# An antibody Fv against a TusA family sulfurtransferase

The starting design is an antibody Fv modelled against a sulfurtransferase TusA family protein from Pseudomonadota. Every structure and outcome here is computed, and none has been checked by experiment.

Target: MATGRYDRSIAMKQQFTTWWDWLLSKDVISISRELHCVELPDGEVVRVTHTVDCMDTACPRPQMAVMNMMESMEKGDVLELITDNPSAIETVPALVLVLYSEHLATIHTDDGWSIYIRKGE

Starting design: VH: DVQLKQSGPGLVQPSQSLSITCTVSGFSLTSDGVHWVRQSPGKGLEWLGVIFSDGDTNYNAAFISRLTISKDNSKSQVFFKMNSLQANDTGIYYCGRDDDTGLIDYWGQGTSVTVSS VL: DIQMTQTTSSLSASLGDRVTISCRASQDINAYLNWYQQKPDGTVKLLIYYVVLLHSGVPSRFSGSGSGTDYSLTISNLEQEDIATYFCQQSRYTPLTFGGGTKLEIK

Backbone model:
Amino acid sequence: MATGRYDRSIAMKQQFTTWWDWLLSKDVISISRELHCVELPDGEVVRVTHTVDCMDTACPRPQMAVMNMMESMEKGDVLELITDNPSAIETVPALVLVLYSEHLATIHTDDGWSIYIRKGE
Amino acid sequence: DVQLKQSGPGLVQPSQSLSITCTVSGFSLTSDGVHWVRQSPGKGLEWLGVIFSDGDTNYNAAFISRLTISKDNSKSQVFFKMNSLQANDTGIYYCGRDDDTGLIDYWGQGTSVTVSS
Amino acid sequence: DIQMTQTTSSLSASLGDRVTISCRASQDINAYLNWYQQKPDGTVKLLIYYVVLLHSGVPSRFSGSGSGTDYSLTISNLEQEDIATYFCQQSRYTPLTFGGGTKLEIK
């Protein structure tokens, strides 16, 4: 699992304060831009460009993490959301439709789930 | 079951302070935050501020000079204190739970506050 | 501050009707839009979060839609218990802000 810290200098240049920016300032949410490939259940291989680790209490509402990460992604980018929160299984696919994006797969893992989302428009 | 129960006075004299205690059950104040929102005839619903799970606070700038939100985690209580009340502070004051995302998923019953002129 | 506008302050409809309540944000809130129900006795409940997600226990006759600055709440097959005031709220930016509310009455 790749982890990393969000670049605060980019967030501090924004003119408006958001709840996401406040959460990042607490250094509790782990995000990564390390590229890697994943084979989905249908055999498609996708190149993951963004990973958010929402295991345990890192992000109590993975839906918010999806919304904020998708805001910084470009069309075609792929988000890997790692979570042990079962509410995400039903709600994230519905949410990505609102964001004009595509739910690619939900993969059950030993410790939870990995959810894959491709950024659309 | 998540519950937020509010106590405090209903009638307040002008220039006095308002104190409301929000007692929570079904969740820990070390895991979730608590917001305060009021409803008034002139301005509808107004967000007043929040105390986060870690004890940090964020206040609406319009109220920051006279509002203090604090808590006692071991007693499951959140304390709201607002000074220098005037007639336009009349309204219903609510506390509500948040998982630190700005979503108020469970609300207290409300405390009706009247500031007599 | 983000201004949230519900231009319809009051609606009257019949049991079984379908109604839609509109909400507009003064700038793009990127689907950080939530809906609350306030009953006549003052009880407030979360209905929908992030435009489309139903909160636990909310009947499926409630649904939401919208994006950017324009959002709506739809109530299908109105029931007597739906008499309430409905508020939108944005949770993208501080301070959190609410719409003025839409009071729903059943004739």
């Amino acid at each position: 699992m790749a982890t990393g810290r969000y670049d605060r200098s980019i967030a501090m240049k924004q003119q408006f304060t958001t709840w996401w920016d406040w959460l990042l300032s607490k250094d509790v949410i782990s995000i990564s831009r390390e590229l890697h490939c994943v084979e989905l259940p249908d055999g498609e291989v996708v190149r993951v460009t963004h990973t958010v680790d929402c295991m345990d209490t890192a992000c109590p509402r993975p839906q918010m993490a999806v919304m904020n990460m998708m805001e910084s992604m470009e069309k075609g980018d792929v988000l890997e959301l790692i979570t042990d929160n079962p509410s995400a299984i039903e709600t994230v696919p519905a949410l990505v439709l609102v964001l004009y994006s595509e739910h690619l797969a939900t993969i059950h893992t030993d410790d939870g789930w990995s959810i894959y989302i491709r950024k659309g428009e | 079951d998540v519950q937020l129960k509010q106590s405090g006075p209903g009638l307040v004299q002008p220039s006095q302070s308002l104190s409301i205690t929000c007692t929570v059950s079904g969740f820990s104040l070390t895991s979730d935050g608590v917001h305060w929102v009021r409803q008034s005839p002139g301005k509808g619903l107004e967000w007043l501020g929040v105390i986060f799970s870690d004890g940090d606070t964020n206040y609406n700038a319009a109220f920051i000079s006279r509002l203090t939100i604090s808590k006692d985690n071991s007693k499951s209580q959140v304390f709201f204190k607002m000074n220098s009340l005037q007639a336009n502070d009349t309204g219903i004051y609510y506390c509500g739970r948040d998982d630190d995302t700005g979503l108020i998923d469970y609300w207290g019953q409300g405390t009706s506050v009247t500031v007599s002129s | 501050d983000i201004q949230m506008t519900q231009t319809t302050s009051s609606l009257s409809a019949s049991l079984g009707d379908r109604v839609t309540i509109s909400c507009r944000a003064s700038q793009d809130i990127n689907a950080y839009l939530n809906w609350y129900q306030q009953k006549p006795d003052g009880t407030v409940k979360l209905l929908i979060y992030y435009v489309v997600l139903l909160h636990s226990g909310v009947p499926s006759r409630f649904s939401g839609s919208g994006s950017g600055t324009d959002y709506s709440l739809t109530i299908s097959n109105l029931e007597q218990e739906d008499i309430a005031t409905y508020f939108c709220q944005q949770s993208r930016y501080t301070p959190l802000t609410f719409g003025g509310g839409t009071k729903l009455e059943i004739k």

Residues are numbered sequentially along each chain, without an antibody numbering scheme, and binder residues are marked heavy or light.

At the start, target W19 sits among heavy H35, W47, V50 and F52 and light T94 and L96. Heavy D54 and D56 form salt bridges with target K26, as heavy D99 and D105 do with target R61. Light Y32 and Y50 cover M64 and M67 on a target helix, while light R92 pairs with target E71. Each trial alters the template, the best design so far.

Trial 1. Heavy D100→N and T101→S, both in CDR-H3, give a predicted gain. Heavy D100 only grazes target L23, whereas the neutral asparagine lies against target A58 and P60 and hydrogen-bonds to the A58 backbone. The serine gives up threonine's contact with target M64 but bonds to the backbone of target R61. These backbone bonds may explain the gain, and both changes enter the template.

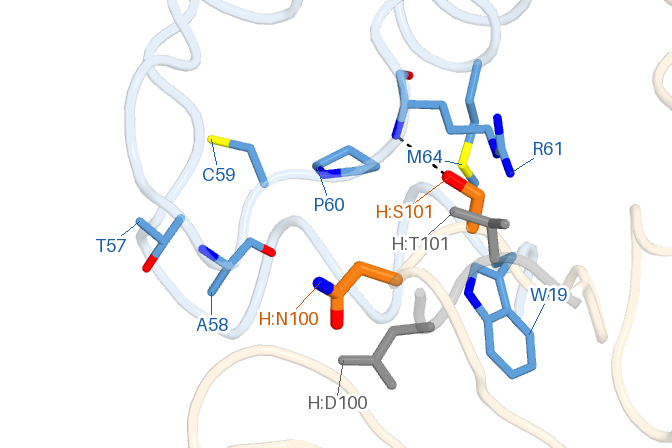
Heavy D100→N and T101→S near target A58, P60 and R61, with old side chains gray, new ones orange and target residues blue. Here and below, any dashes link polar atoms that lie close in one sampled model; the text counts only contacts that most of the models share.

Trial 2. Light T94→S, in CDR-L3, leaves predicted affinity about the same. Serine trades packing against target W19 for target F16, apparently an even exchange, and the backbone hydrogen bond to target T17 persists. The template keeps threonine.

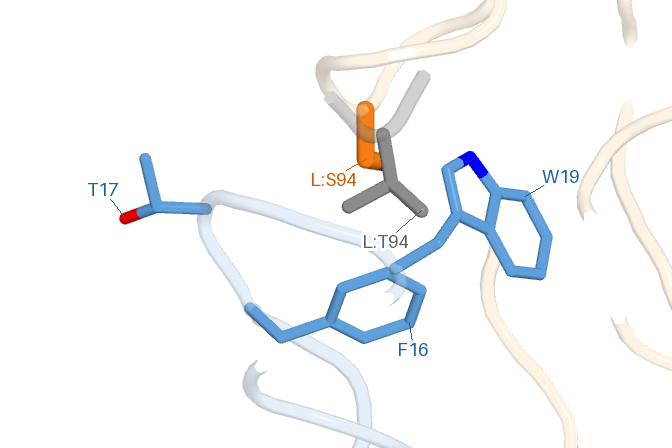
Light T94→S near target F16, T17 and W19.

Trial 3. With light T94→Y, the predicted effect is positive. Tyrosine keeps the backbone bond and spreads across target T17, T18 and W19, so its ring probably covers surface that threonine and serine cannot. Heavy N58 and I64 also reach target F16 and Q15, although some contacts lapse, including heavy S101's hydrogen bond. The tyrosine is carried forward.

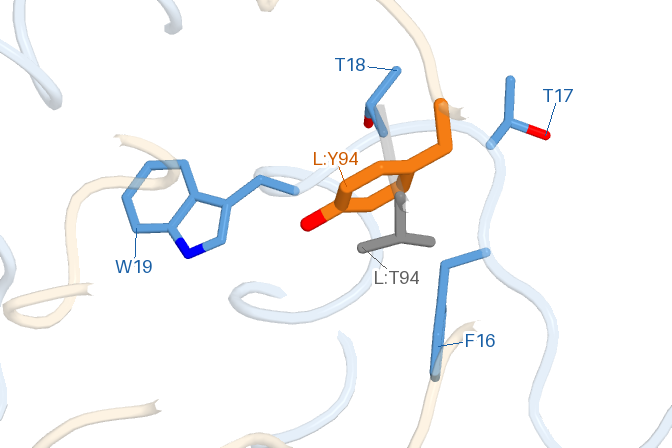
Light T94→Y beside target T17, T18 and W19.

Trial 4. Heavy Y59→R with light Y32→K and Y93→P makes the design more likely to bind, by the model. In CDR-L1, lysine still meets target M67 and N68, and replaces tyrosine's hydrogen bond to target E71 with a salt bridge. Heavy 59 keeps its backbone bond to target Q15, while the proline largely withdraws from target T17 and T18. The new charge pair is a plausible cause, but it is not tested alone. All three changes join the template.

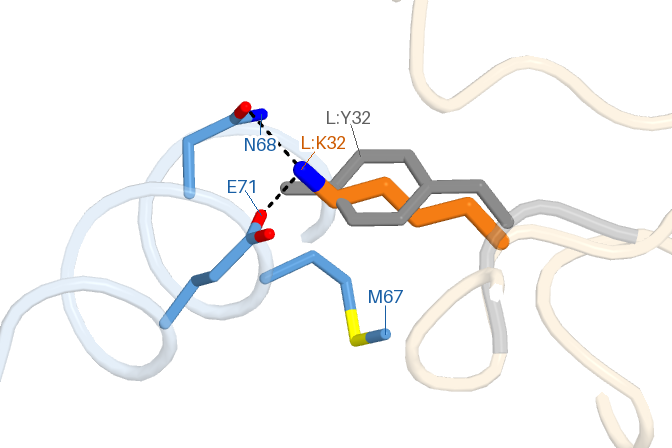
Light Y32→K beside target M67, N68 and E71.

Trial 5. Heavy F52→E and light P93→G bring a large predicted loss. In CDR-H2, glutamate still lies against target W22, but offers a charge where phenylalanine offers an aromatic face. Glycine, like proline, hardly meets target T17 and T18, though it may loosen CDR-L3. Either change could be responsible, and neither is kept.

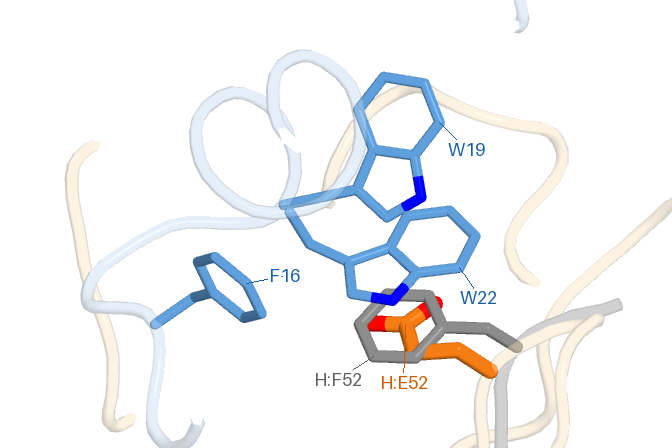
Heavy F52→E near target F16, W19 and W22.

Trial 6. After heavy H35→G, D54→L and N100→Y, predicted affinity is much lower. Leucine touches target K26 but cannot keep aspartate's salt bridge to it or hydrogen bond to target W22. Tyrosine exchanges the bond to target A58 for packing against target W22, L23 and R61. Heavy 35 has no stable contact either way. The added packing seems a poor substitute for the polar bonds, and the template stands.

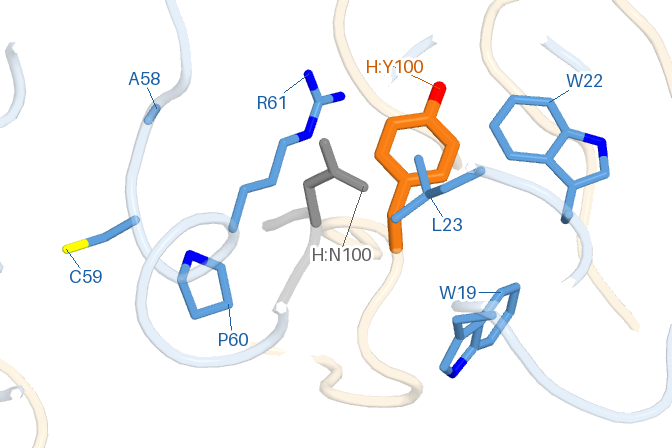
Heavy N100→Y among target W22, L23, A58 and R61.

Trial 7. For light N30→V and A31→N, the predicted effect is strongly negative. Valine retains little of asparagine's contact with target E71, and light 31 loses its faint touch on target M67, V98 and L99. Light V51 and L53 also lose their packing on the helix bearing target T91, L95 and V98, suggesting that these CDR-L1 changes disturb neighbouring CDR-L2. Both are dropped.

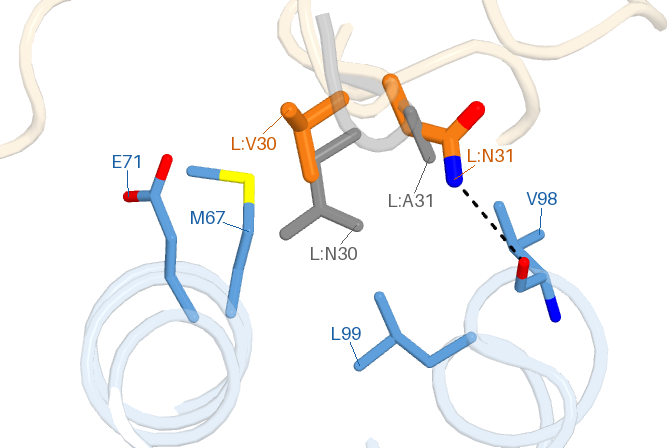
Light N30→V and A31→N near target M67, E71, V98 and L99.

Trial 8. Heavy H35→G with light Y94→S yields a predicted loss. Serine keeps the backbone bond and touches target F16, but lacks the ring's packing on target T17 and T18. That fits the earlier trials at light 94, although glycine at heavy 35, still without a stable target contact, could contribute indirectly. The template is unchanged.

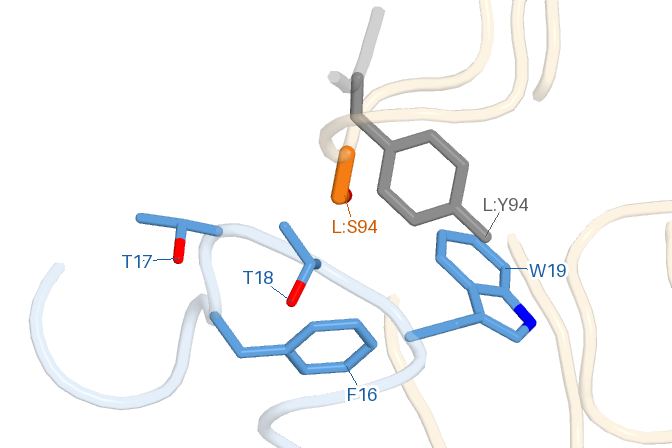
Light Y94→S beside target F16, T17 and T18.

Trial 9. Heavy R59→G, in CDR-H2, has a roughly neutral predicted effect. A backbone bond to target Q15 gives way to one with target K13. Tyrosine, arginine and glycine all make backbone bonds here, so the side chain may matter little. Arginine stays.

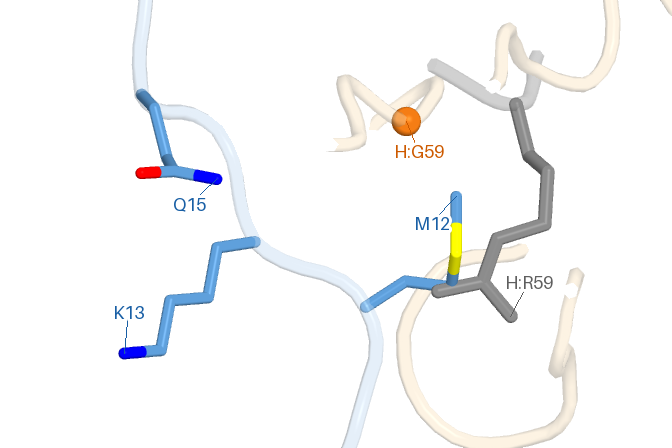
Heavy R59→G near target M12, K13 and Q15.

Trial 10. With heavy F52→L and D99→L, the design is far less likely to bind, by the model. Heavy L52 keeps contact with target W22 and adds W19, but has no ring. Heavy L99 rests on target P60, giving up the salt bridge to target R61. The pose shifts and several CDR-H2 contacts disappear, so the cost may extend beyond these two sites. Neither change is kept.

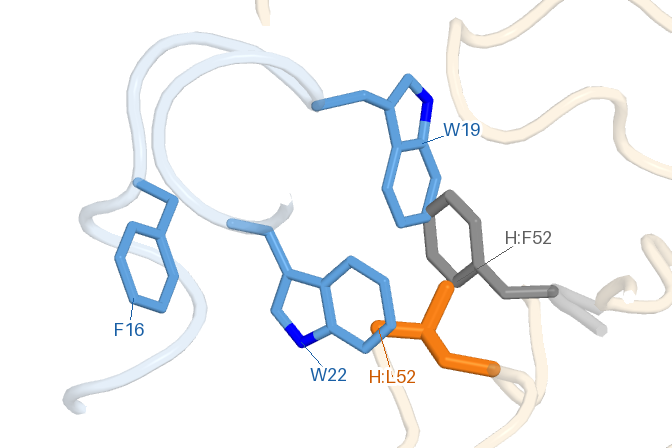
Heavy F52→L near target F16, W19 and W22.

Trial 11. Light K32→Y and Y94→S produce a large predicted loss. Tyrosine hydrogen-bonds to target N68 and E71 but cannot form lysine's salt bridge, and serine again forfeits packing on target T17 and T18. The loss exceeds that of trial 8, which shares the serine, hinting that the lysine matters. The template stands.

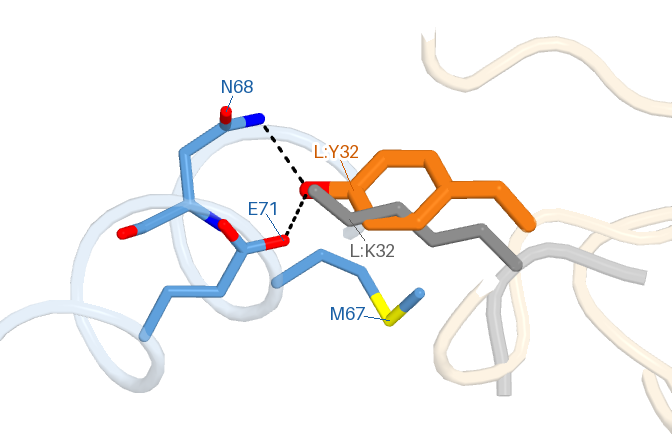
Light K32→Y beside target M67, N68 and E71.

Trial 12. Heavy N58→R, heavy D98→P and light L53→P leave predicted affinity far lower. In the template, heavy N58 engages target Q15 and F16, heavy D98 brushes target W19, and light L53 lies against target Q63, T91 and L95. The variant cannot be placed reliably, so contacts cannot explain the result, though two prolines might distort the loops. All three changes are dropped.

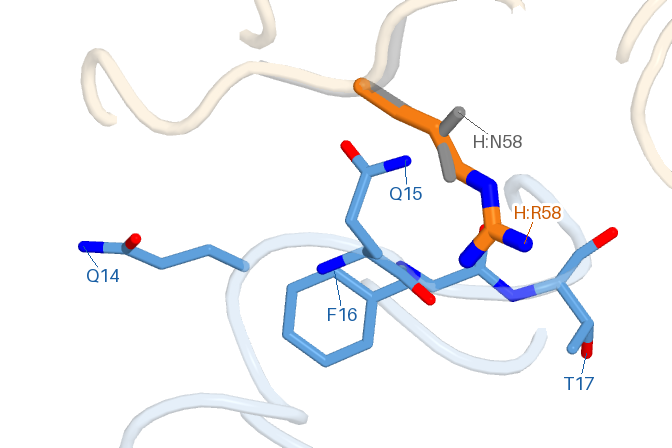
Heavy N58→R, laid onto the template's pose, near target Q15 and F16.

Trial 13. The predicted effect of heavy D54→R is strongly negative. Aspartate hydrogen-bonds to target W22 and pairs with target K26, where arginine would bring like charges together. Repulsion is a reasonable inference, but the model finds no dependable pose in which to check it. Aspartate stays.

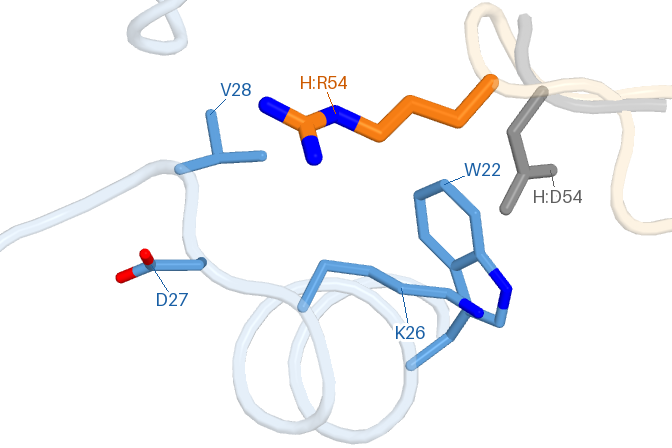
Heavy D54→R near target W22 and K26.

Trial 14. Heavy F52→P, heavy S101→R and light N30→G give a large predicted loss. Proline touches target W19 and W22 but lacks phenylalanine's aromatic surface. Where serine only skims target R61, arginine presses a like charge against it, and glycine gives up asparagine's packing on target E71. Any of these could contribute, and none is adopted.

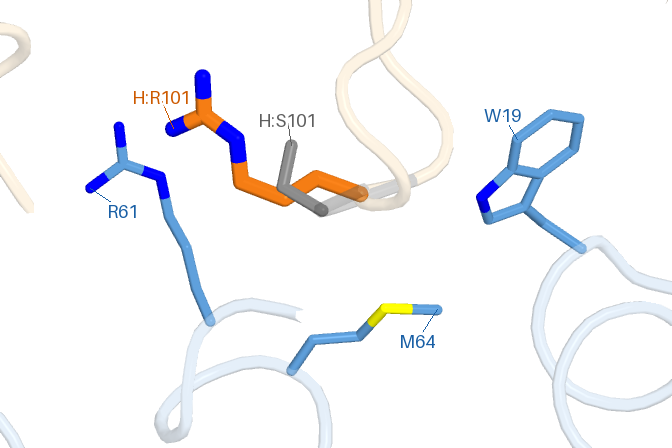
Heavy S101→R near target W19, R61 and M64.

The best design is the template from trial 4, with predicted affinity far higher than at the start. It carries heavy Y59→R, D100→N and T101→S, and light Y32→K, Y93→P and T94→Y.

Final design: VH: DVQLKQSGPGLVQPSQSLSITCTVSGFSLTSDGVHWVRQSPGKGLEWLGVIFSDGDTNRNAAFISRLTISKDNSKSQVFFKMNSLQANDTGIYYCGRDDNSGLIDYWGQGTSVTVSS VL: DIQMTQTTSSLSASLGDRVTISCRASQDINAKLNWYQQKPDGTVKLLIYYVVLLHSGVPSRFSGSGSGTDYSLTISNLEQEDIATYFCQQSRPYPLTFGGGTKLEIK

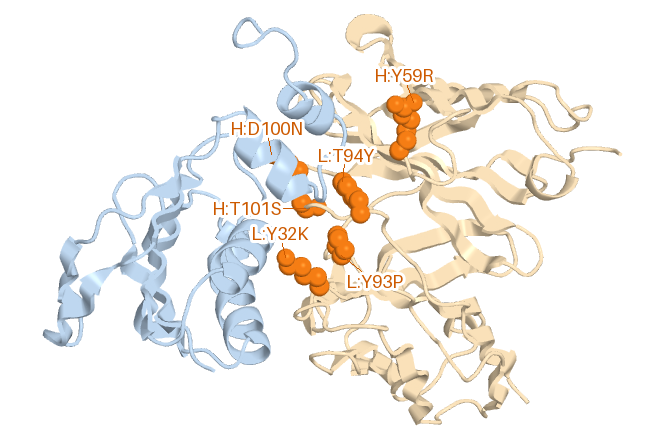
The final complex, with the target pale blue, the binder pale orange and side chains that differ from the start as orange spheres.

The predictions favor complementary charges: acids at heavy 54 and 99 facing target K26 and R61, and bases at light 32 and 92 facing target E71. They also favor aromatic rings at light 94, over target T17 and T18, and at heavy 52, against target W22. Asparagines at heavy 58 and 100 suit the target's loop backbones, while light 50 to 53 supply hydrophobic packing on its helices. Of these preferences, only those at light 94 and heavy 54 rest on single changes. The results argue against positive charge near target K26 or R61, swapping salt bridges for nonpolar contacts, and disturbing light 30 and 31 or the CDR-L2 packing beside them.